Minibinder design against a DUF3297 family protein

An isoleucine sat midway along a strand of the target, a DUF3297 family protein from a Betaproteobacteria bacterium, with a leucine and two lysines following it. An 80-residue helical minibinder was modelled against this patch. Nothing was measured in a laboratory: every structure and every outcome was computed.

Target sequence: MTEPTEKPALPDHLSADPRSPHHHPAIFEHDIGIRLNDKERNDVEEYCISEGWVKVPVGNSRDRKGNPLTIKLKGKVEAYYR

Starting binder: QFFFENYAGLFDPRTFIEIAENAFRELRRRGLRIDQENFFRVLREYFDPDQEEAYYDFRRRYRRGGWREIERIMRRFERQ

Folding the sequences together gives this model.
């Protein structure tokens, strides 16, 4: 029996994009904090802890779907529930 | 597809500097020589495959004079 959790374990790879295979809607019912290189960021669209990167919006650019254009920034990634 | 006007925001001065500084920090973390070849090798990883045009636009702007700014950033990381 898998325990139904109100706070699922935060995965190694998580995306806020509903079309991503790394999107987990249940996680986004909670407030999530992200640090890159020990500094909190509130603009992270996607992260991968094992590969050591976060995706953040770049300026006001958007892709053809209307999503913010993003870029990977490298470093130590920590994710946590608030 | 991407519009090239949209990539103008990618290369505003602050964004350009943040990307370059992060890439140089990553070179140091990997123990790689801090030089132009390694810089662009690592920088490619900052752009997803569907952002390939943005990477080459960044690289083209760098060749057209952006290296002077990158060299200033590089010297800061060499001092640390």
């Amino acid at each position: 029996m898998t325990e139904p959790t109100e706070k699922p374990a935060l995965p190694d790879h998580l995306s806020a994009d509903p079309r991503s295979p790394h999107h987990h809607p249940a996680i986004f019912e909670h407030d999530i904090g992200i640090r890159l290189n020990d500094k909190e960021r509130n603009d992270v669209e996607e992260y991968c802890i094992s590969e050591g990167w976060v995706k953040v919006p770049v300026g006001n650019s958007r892709d053809r779907k209307g999503n913010p254009l993003t870029i990977k920034l490298k470093g130590k990634v920590e994710a946590y529930y608030r | 597809q991407f519009f090239f006007e949209n990539y103008a925001g990618l290369f505003d001065p602050r964004t350009f500097i943040e990307i370059a500084e992060n890439a140089f920090r990553e070179l140091r973390r990997r123990g790689l020589r801090i030089d132009q070849e390694n810089f662009f090798r690592v920088l490619r990883e900052y752009f997803d495959p569907d952002q390939e045009e943005a990477y080459y636009d960044f690289r083209r702007r760098y060749r057209r004079g952006g290296w002077r700014e990158i060299e200033r950033i590089m010297r800061r990381f060499e001092r640390q």

The binder's I19, Y46 and F47 surrounded that isoleucine, the target's I71. Binder N22, Y46 and Q51 hydrogen-bonded to the backbone of target K74, K72 and T70, respectively. Binder E18 formed a salt bridge with target R41, and binder D48 with target K55 and K72. Each design below carried replacements in the binder and was compared with the current lead, initially this starting sequence.

Binding was examined for the I19A, D48S and Q51N design, and the prediction was a large loss. No reliable pose emerged. Alanine shortened the side chain facing target I71, serine removed the charge paired with target K55 and K72, and asparagine had less reach toward target L69 and T70. Their separate costs were unknown.

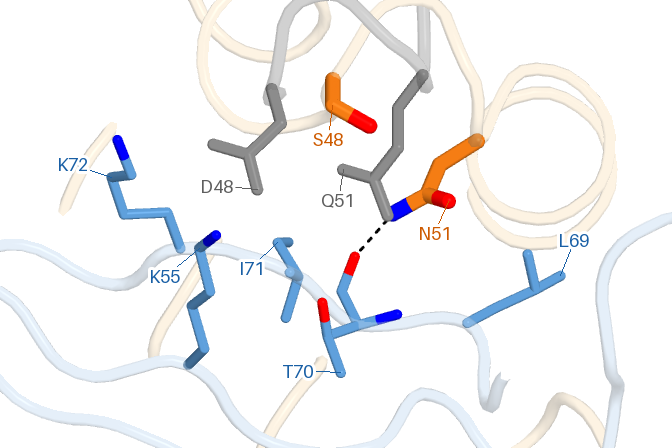
Binder replacements Q51N and D48S with target K55, L69, T70, I71 and K72, showing old side chains in gray, new ones in orange and target residues in blue. Throughout, dashed lines are the polar contacts of just the one model drawn; some don't hold up in repeat predictions, and the text doesn't count them.

Against the target, the R25L, E26A and E45R form was predicted to perform far worse than the current lead. It could not be placed with confidence. Binder R25 had only grazed target N37, but E26 and E45 both lay by target K74. Trading two acids for an alanine and an arginine plausibly made that lysine unwelcome.

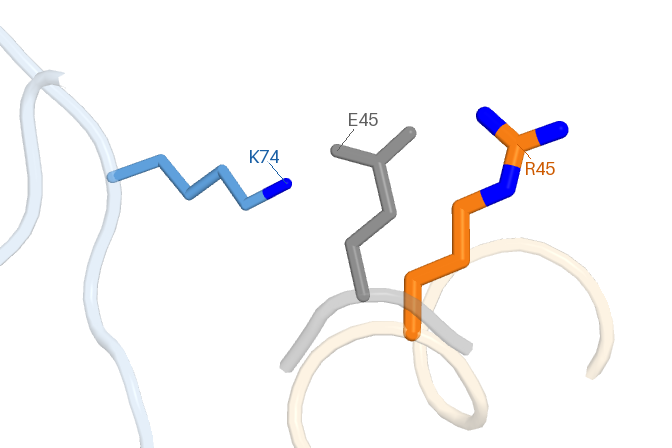
Binder replacement E45R with target K74.

The model's output for G9S with E45L was severely impaired binding. The pose became uncertain, although binder G9 had no lasting target contact and E45 only brushed target K74. Lost loop flexibility or lost negative charge might have mattered, but such sparse contacts did not explain the result.

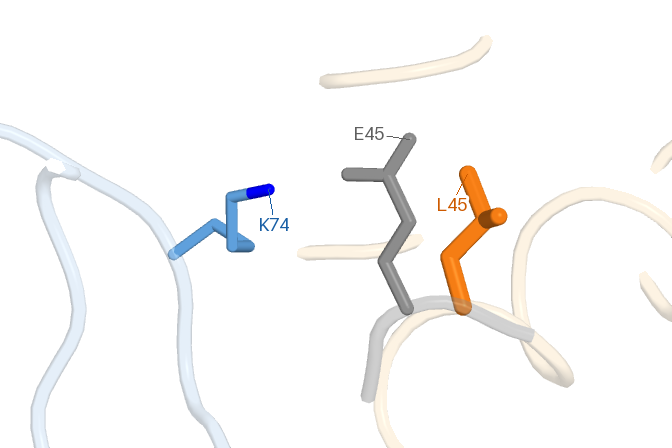
Binder replacement E45L with target K74.

Next came N22D with R25Q, predicted to reduce binding sharply. No dependable pose was found. Binder N22 had rested on target L73 and K74 and hydrogen-bonded to the K74 backbone. Aspartate cannot donate a hydrogen bond as an amide can, making it a likelier cause than the change at peripheral R25.

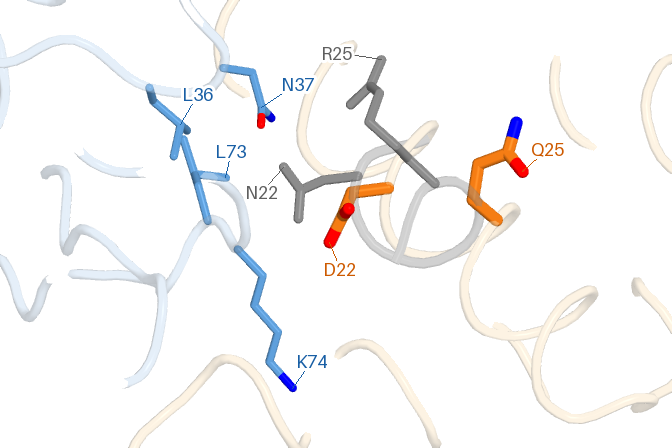
Binder replacements N22D and R25Q with target L36, N37, L73 and K74.

After T15L and E53D, predicted binding improved. Neither original residue had held a steady contact. Now binder L15, on the second helix, packed against target V58, a natural nonpolar partner, and binder D53, on the fourth, formed a salt bridge with target R64. Binder A54 also reached target L69. Either replacement could have helped, and both entered the current lead.

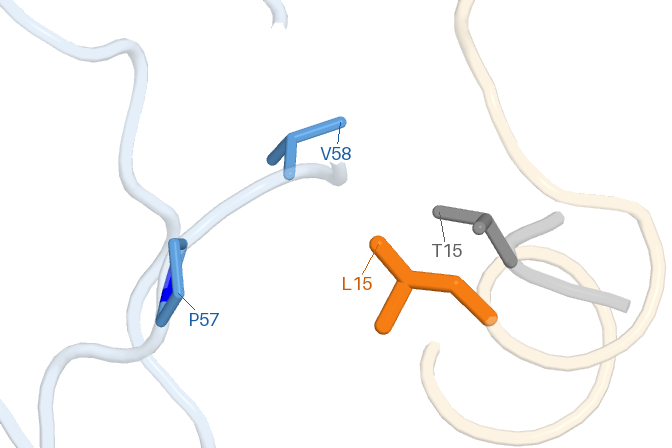
Binder replacement T15L with target P57 and V58.

For D12P with Y46M, the computed result was a gain in binding. Binder M46, on the third helix, kept tyrosine's packing along target I71 to K74 and its backbone hydrogen bond with K72. Loop position 12 had no steady contact before or after. The contacts left the gain unexplained, though proline may have stiffened the loop. Both replacements were kept.

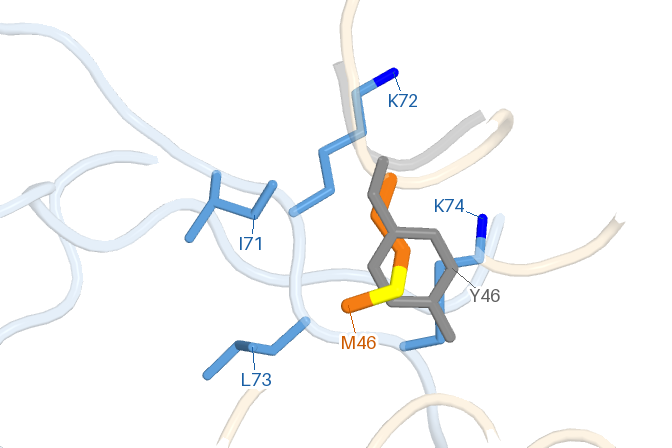
Binder replacement Y46M with target I71, K72, L73 and K74.

The I19V and N22E form fared far worse than the current lead in the prediction. The binder shifted, and position 19 moved from target I71 to V58. Binder E22 still touched target L73 but lacked the hydrogen bond to the K74 backbone, while binder E26 and E45 lost K74 too. This again suggested a need for the amide.

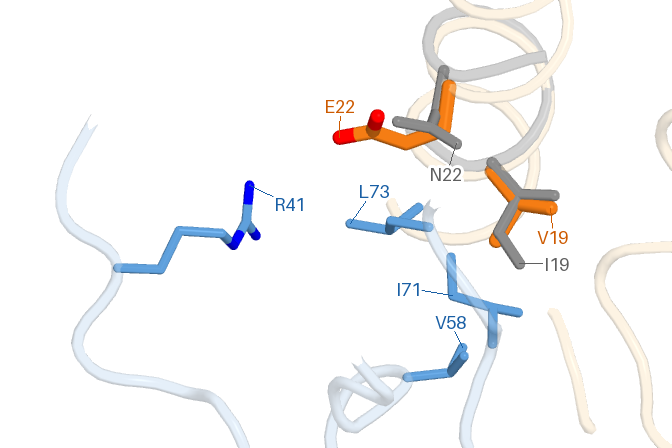
Binder replacements N22E and I19V with target R41, V58, I71 and L73, the old binder laid onto the new pose.

Modelling L15K with N22V returned greatly weakened binding. The binder had no convincing placement. Lysine put a charge where leucine had covered target V58, and valine could not make the side-chain hydrogen bond to target K74. Either mismatch might have sufficed.

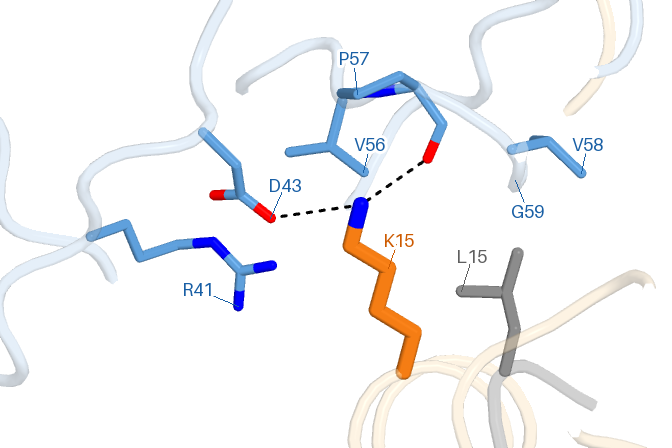
Binder replacement L15K with target R41, D43, V56, P57, V58 and G59.

The call on L10F, D50E and Q51N was a steep drop in predicted binding. The pose was unresolved. Binder L10 had only skimmed target V58, S61 and L69, and D50 had no stable partner. Binder Q51 had more to lose, since a shorter amide might miss the target's T70 backbone.

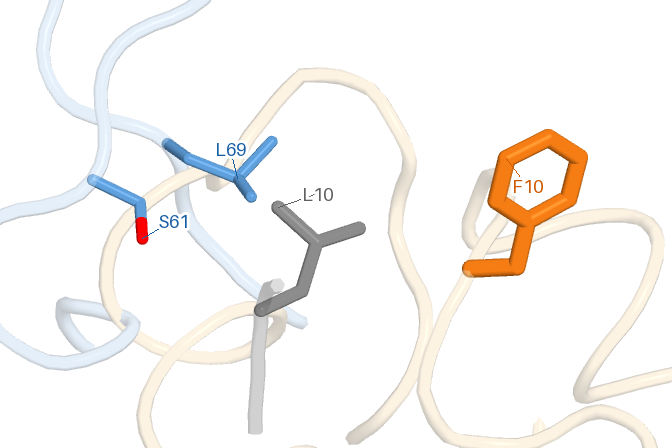
Binder replacement L10F with target S61 and L69, the variant laid onto the earlier design's pose.

Following I19A, E37D and Y56R, modelled binding improved. Binder A19 only grazed target I71 and L73, and positions 37 and 56 stayed out of steady contact. However, binder F11 gained target I71, and P12 gained target V58 and G59, while binder E45 lost its salt bridge to target K74 and M46 lost L73. The smaller alanine perhaps let the loop settle closer, although it had also appeared in the first design and was never tested alone. This design became the current lead.

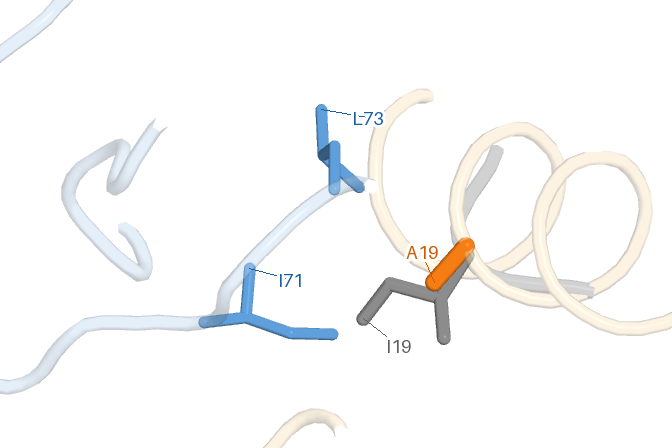
Binder replacement I19A with target I71 and L73.

Binding was assessed for Y7F, L10F and Q51N, and the prediction was a heavy loss. No trustworthy pose remained. Binder Y7 had made no steady contact and L10 only light ones, so suspicion again fell on shortening Q51, which had held target L69 and T70.

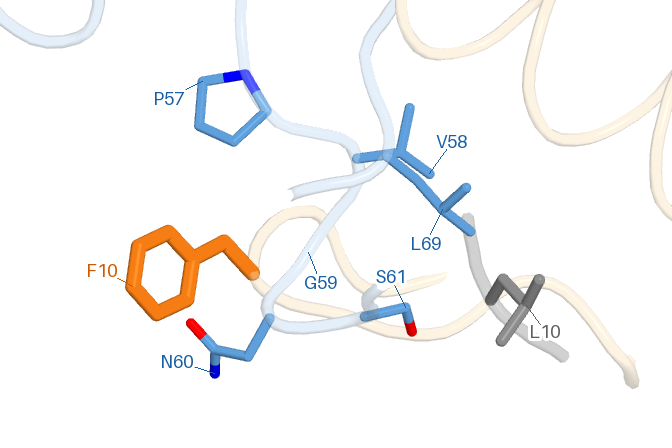
Binder replacement L10F with target P57, V58, G59, N60, S61 and L69, the variant laid onto the earlier design's pose.

The E5R and Q51V form was expected to bind far less well than the current lead. Binder position 5 stayed clear of the target. Binder V51 packed against target D63 and L69 but lacked the hydrogen bond to T70. The pose shifted, separating binder F11 from target I71, and binder M46 and D48 from target K72. Nonpolar contact apparently could not substitute for glutamine's polar tip.

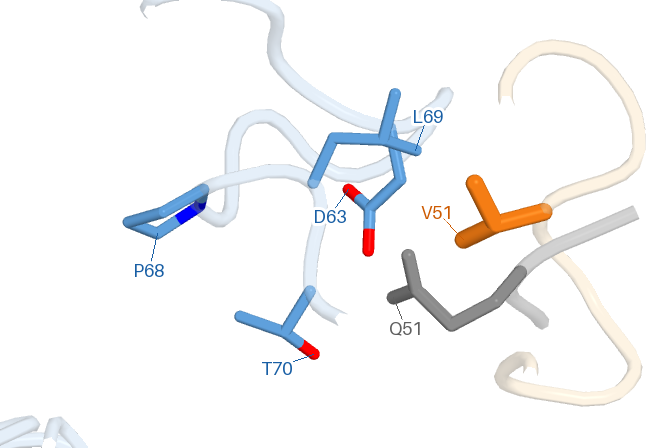
Binder replacement Q51V with target D63, P68, L69 and T70.

For E45D with F47V, the model reported badly impaired binding. It gave no firm pose. Binder E45 had only brushed target K72 and its charge was preserved, whereas F47 had lain against target I71. Shrinking that ring to valine probably left a gap.

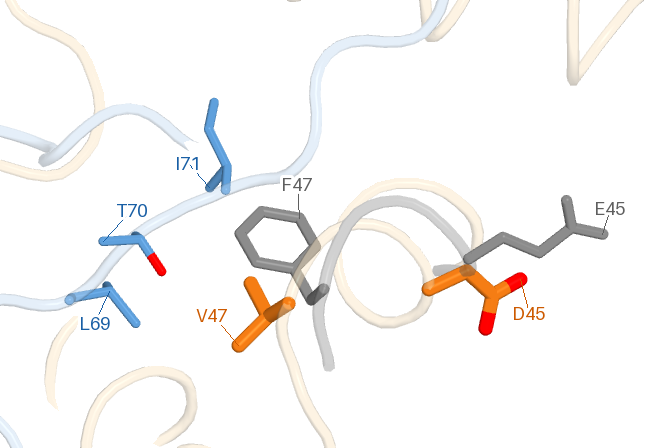
Binder replacements F47V and E45D with target L69, T70 and I71.

Then came L10F, Y55F and R63A, predicted to reduce binding. Binder F10 packed against target S61 and L69, which leucine had merely grazed, while binder positions 55 and 63 had no steady contacts. These contacts did not explain the loss. Still, it was milder than when L10F accompanied Q51N, adding to the suspicion about position 51.

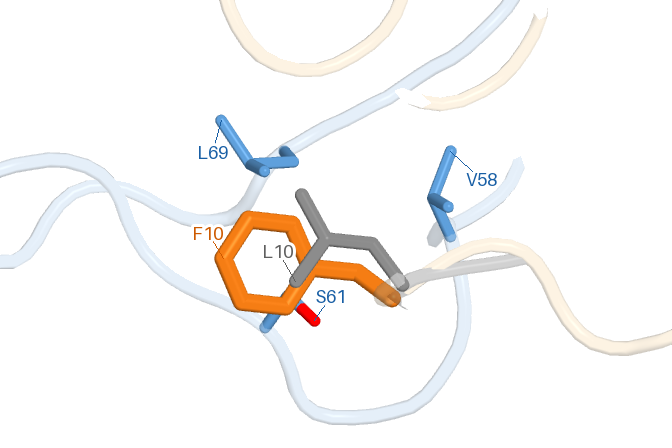
Binder replacement L10F with target V58, S61 and L69.

With L15Y and D48L, computed binding deteriorated greatly. Binder Y15 kept target V58 and hydrogen-bonded to the G59 backbone but lost I71, and binder P12 lost target V58 and G59. Binder L48 touched target K55 and K72 without being able to form salt bridges. Crowding and lost charge pairing were both plausible causes.

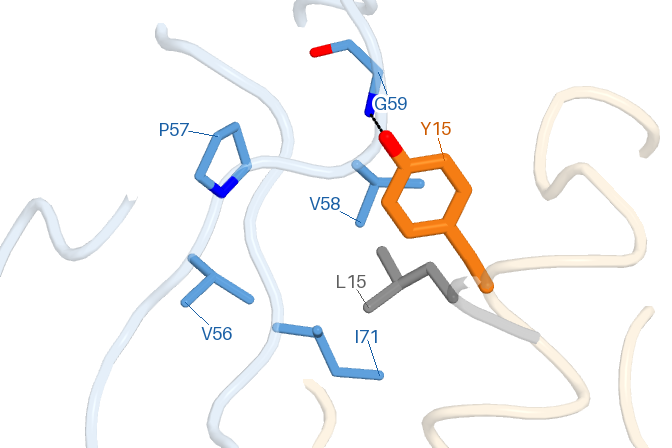
Binder replacement L15Y with target V56, P57, V58, G59 and I71.

Examination of L15W with M46L gave a large predicted loss. Binder W15 retained target V58, and L46 retained target K72, with its backbone bond, and K74, but both lost I71. Binder F11 left target V58 and I71, and P12 left V58. The bulky tryptophan may have displaced the loop, and branched leucine may have lacked methionine's reach.

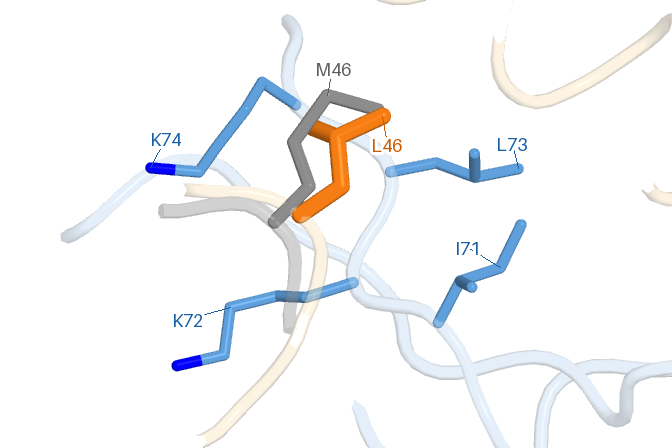
Binder replacement M46L with target I71, K72, L73 and K74.

The F11L and Q36E form performed far below the current lead in the model. Binder F11 had spanned target V58 and I71, whereas leucine reached only V58, and binder A54 lost target L69. Position 36 had no steady contact either way, which pointed to the missing ring.

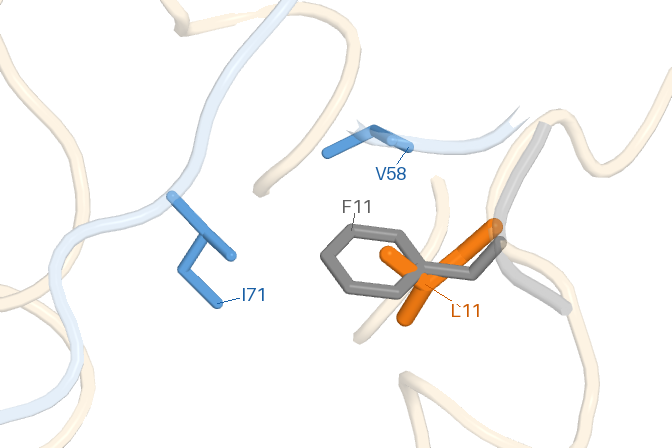
Binder replacement F11L with target V58 and I71.

The output for L10F, D50E and Q51N, now made on the current lead, was severely weakened predicted binding. Again the pose was uncertain. The closer loop packing apparently did not compensate for this combination, which shortened the binder's link to target T70.

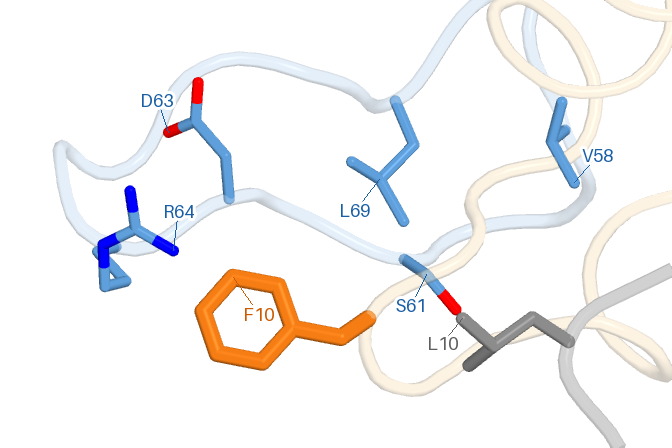
Binder replacement L10F with target V58, S61, D63, R64 and L69, the variant laid onto the earlier design's pose.

The call on R25M with A54E was a major reduction in predicted binding. Binder position 25 still only grazed target N37. Binder E54 kept target L69, touched D63 and hydrogen-bonded to the R64 backbone, and binder E45, D50 and D53 gained salt bridges to target K74, K65 and R64. Yet binder Q51 lost target L69 and T70, and F11 lost I71. The larger residue seemed to buy peripheral contacts at the expense of central ones.

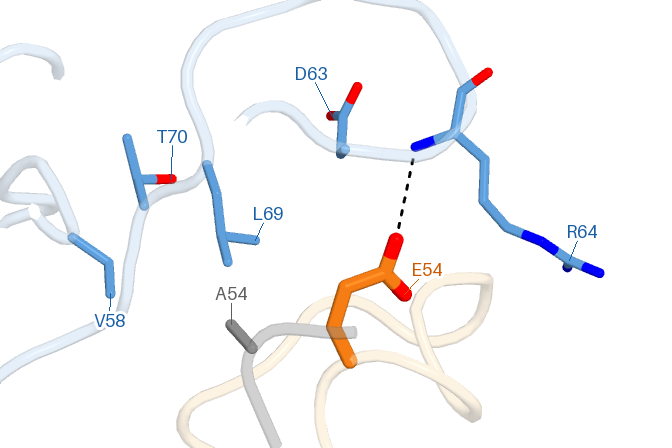
Binder replacement A54E with target V58, D63, R64, L69 and T70.

The best design overall therefore carried D12P, T15L, I19A, E37D, Y46M, E53D and Y56R. Its interface was modelled with confidence, and its predicted binding was far better than the start's.

Final binder: QFFFENYAGLFPPRLFIEAAENAFRELRRRGLRIDQDNFFRVLREMFDPDQEDAYRDFRRRYRRGGWREIERIMRRFERQ

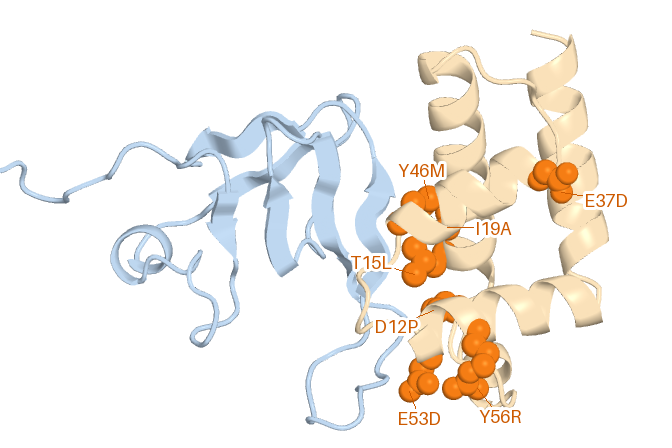
The whole final complex, with the target in pale blue, the binder in pale orange and side chains differing from the start as orange spheres.

Although no replacement was tested alone, the predictions favored close nonpolar cover over target V58 and I71. In the binder, that meant phenylalanine at 11 and 47, proline at 12, leucine at 15 and methionine at 46, with alanine at 19 and, against target L69, at 54. They also favored amides at binder N22 and Q51, bonding to the backbone of target K74 and T70, with the backbone of M46 bonding to K72 between them. Acidic binder residues complemented the basic rim: D48 for target K55 and K72, E18 for R41, and E26 beside K74.

The predictions disfavored designs that altered either amide, shrank either phenylalanine, removed acids near the target's lysines, or introduced charge or large rings at binder position 15. Extra peripheral salt bridges did not make up for losing contact with the target's I71.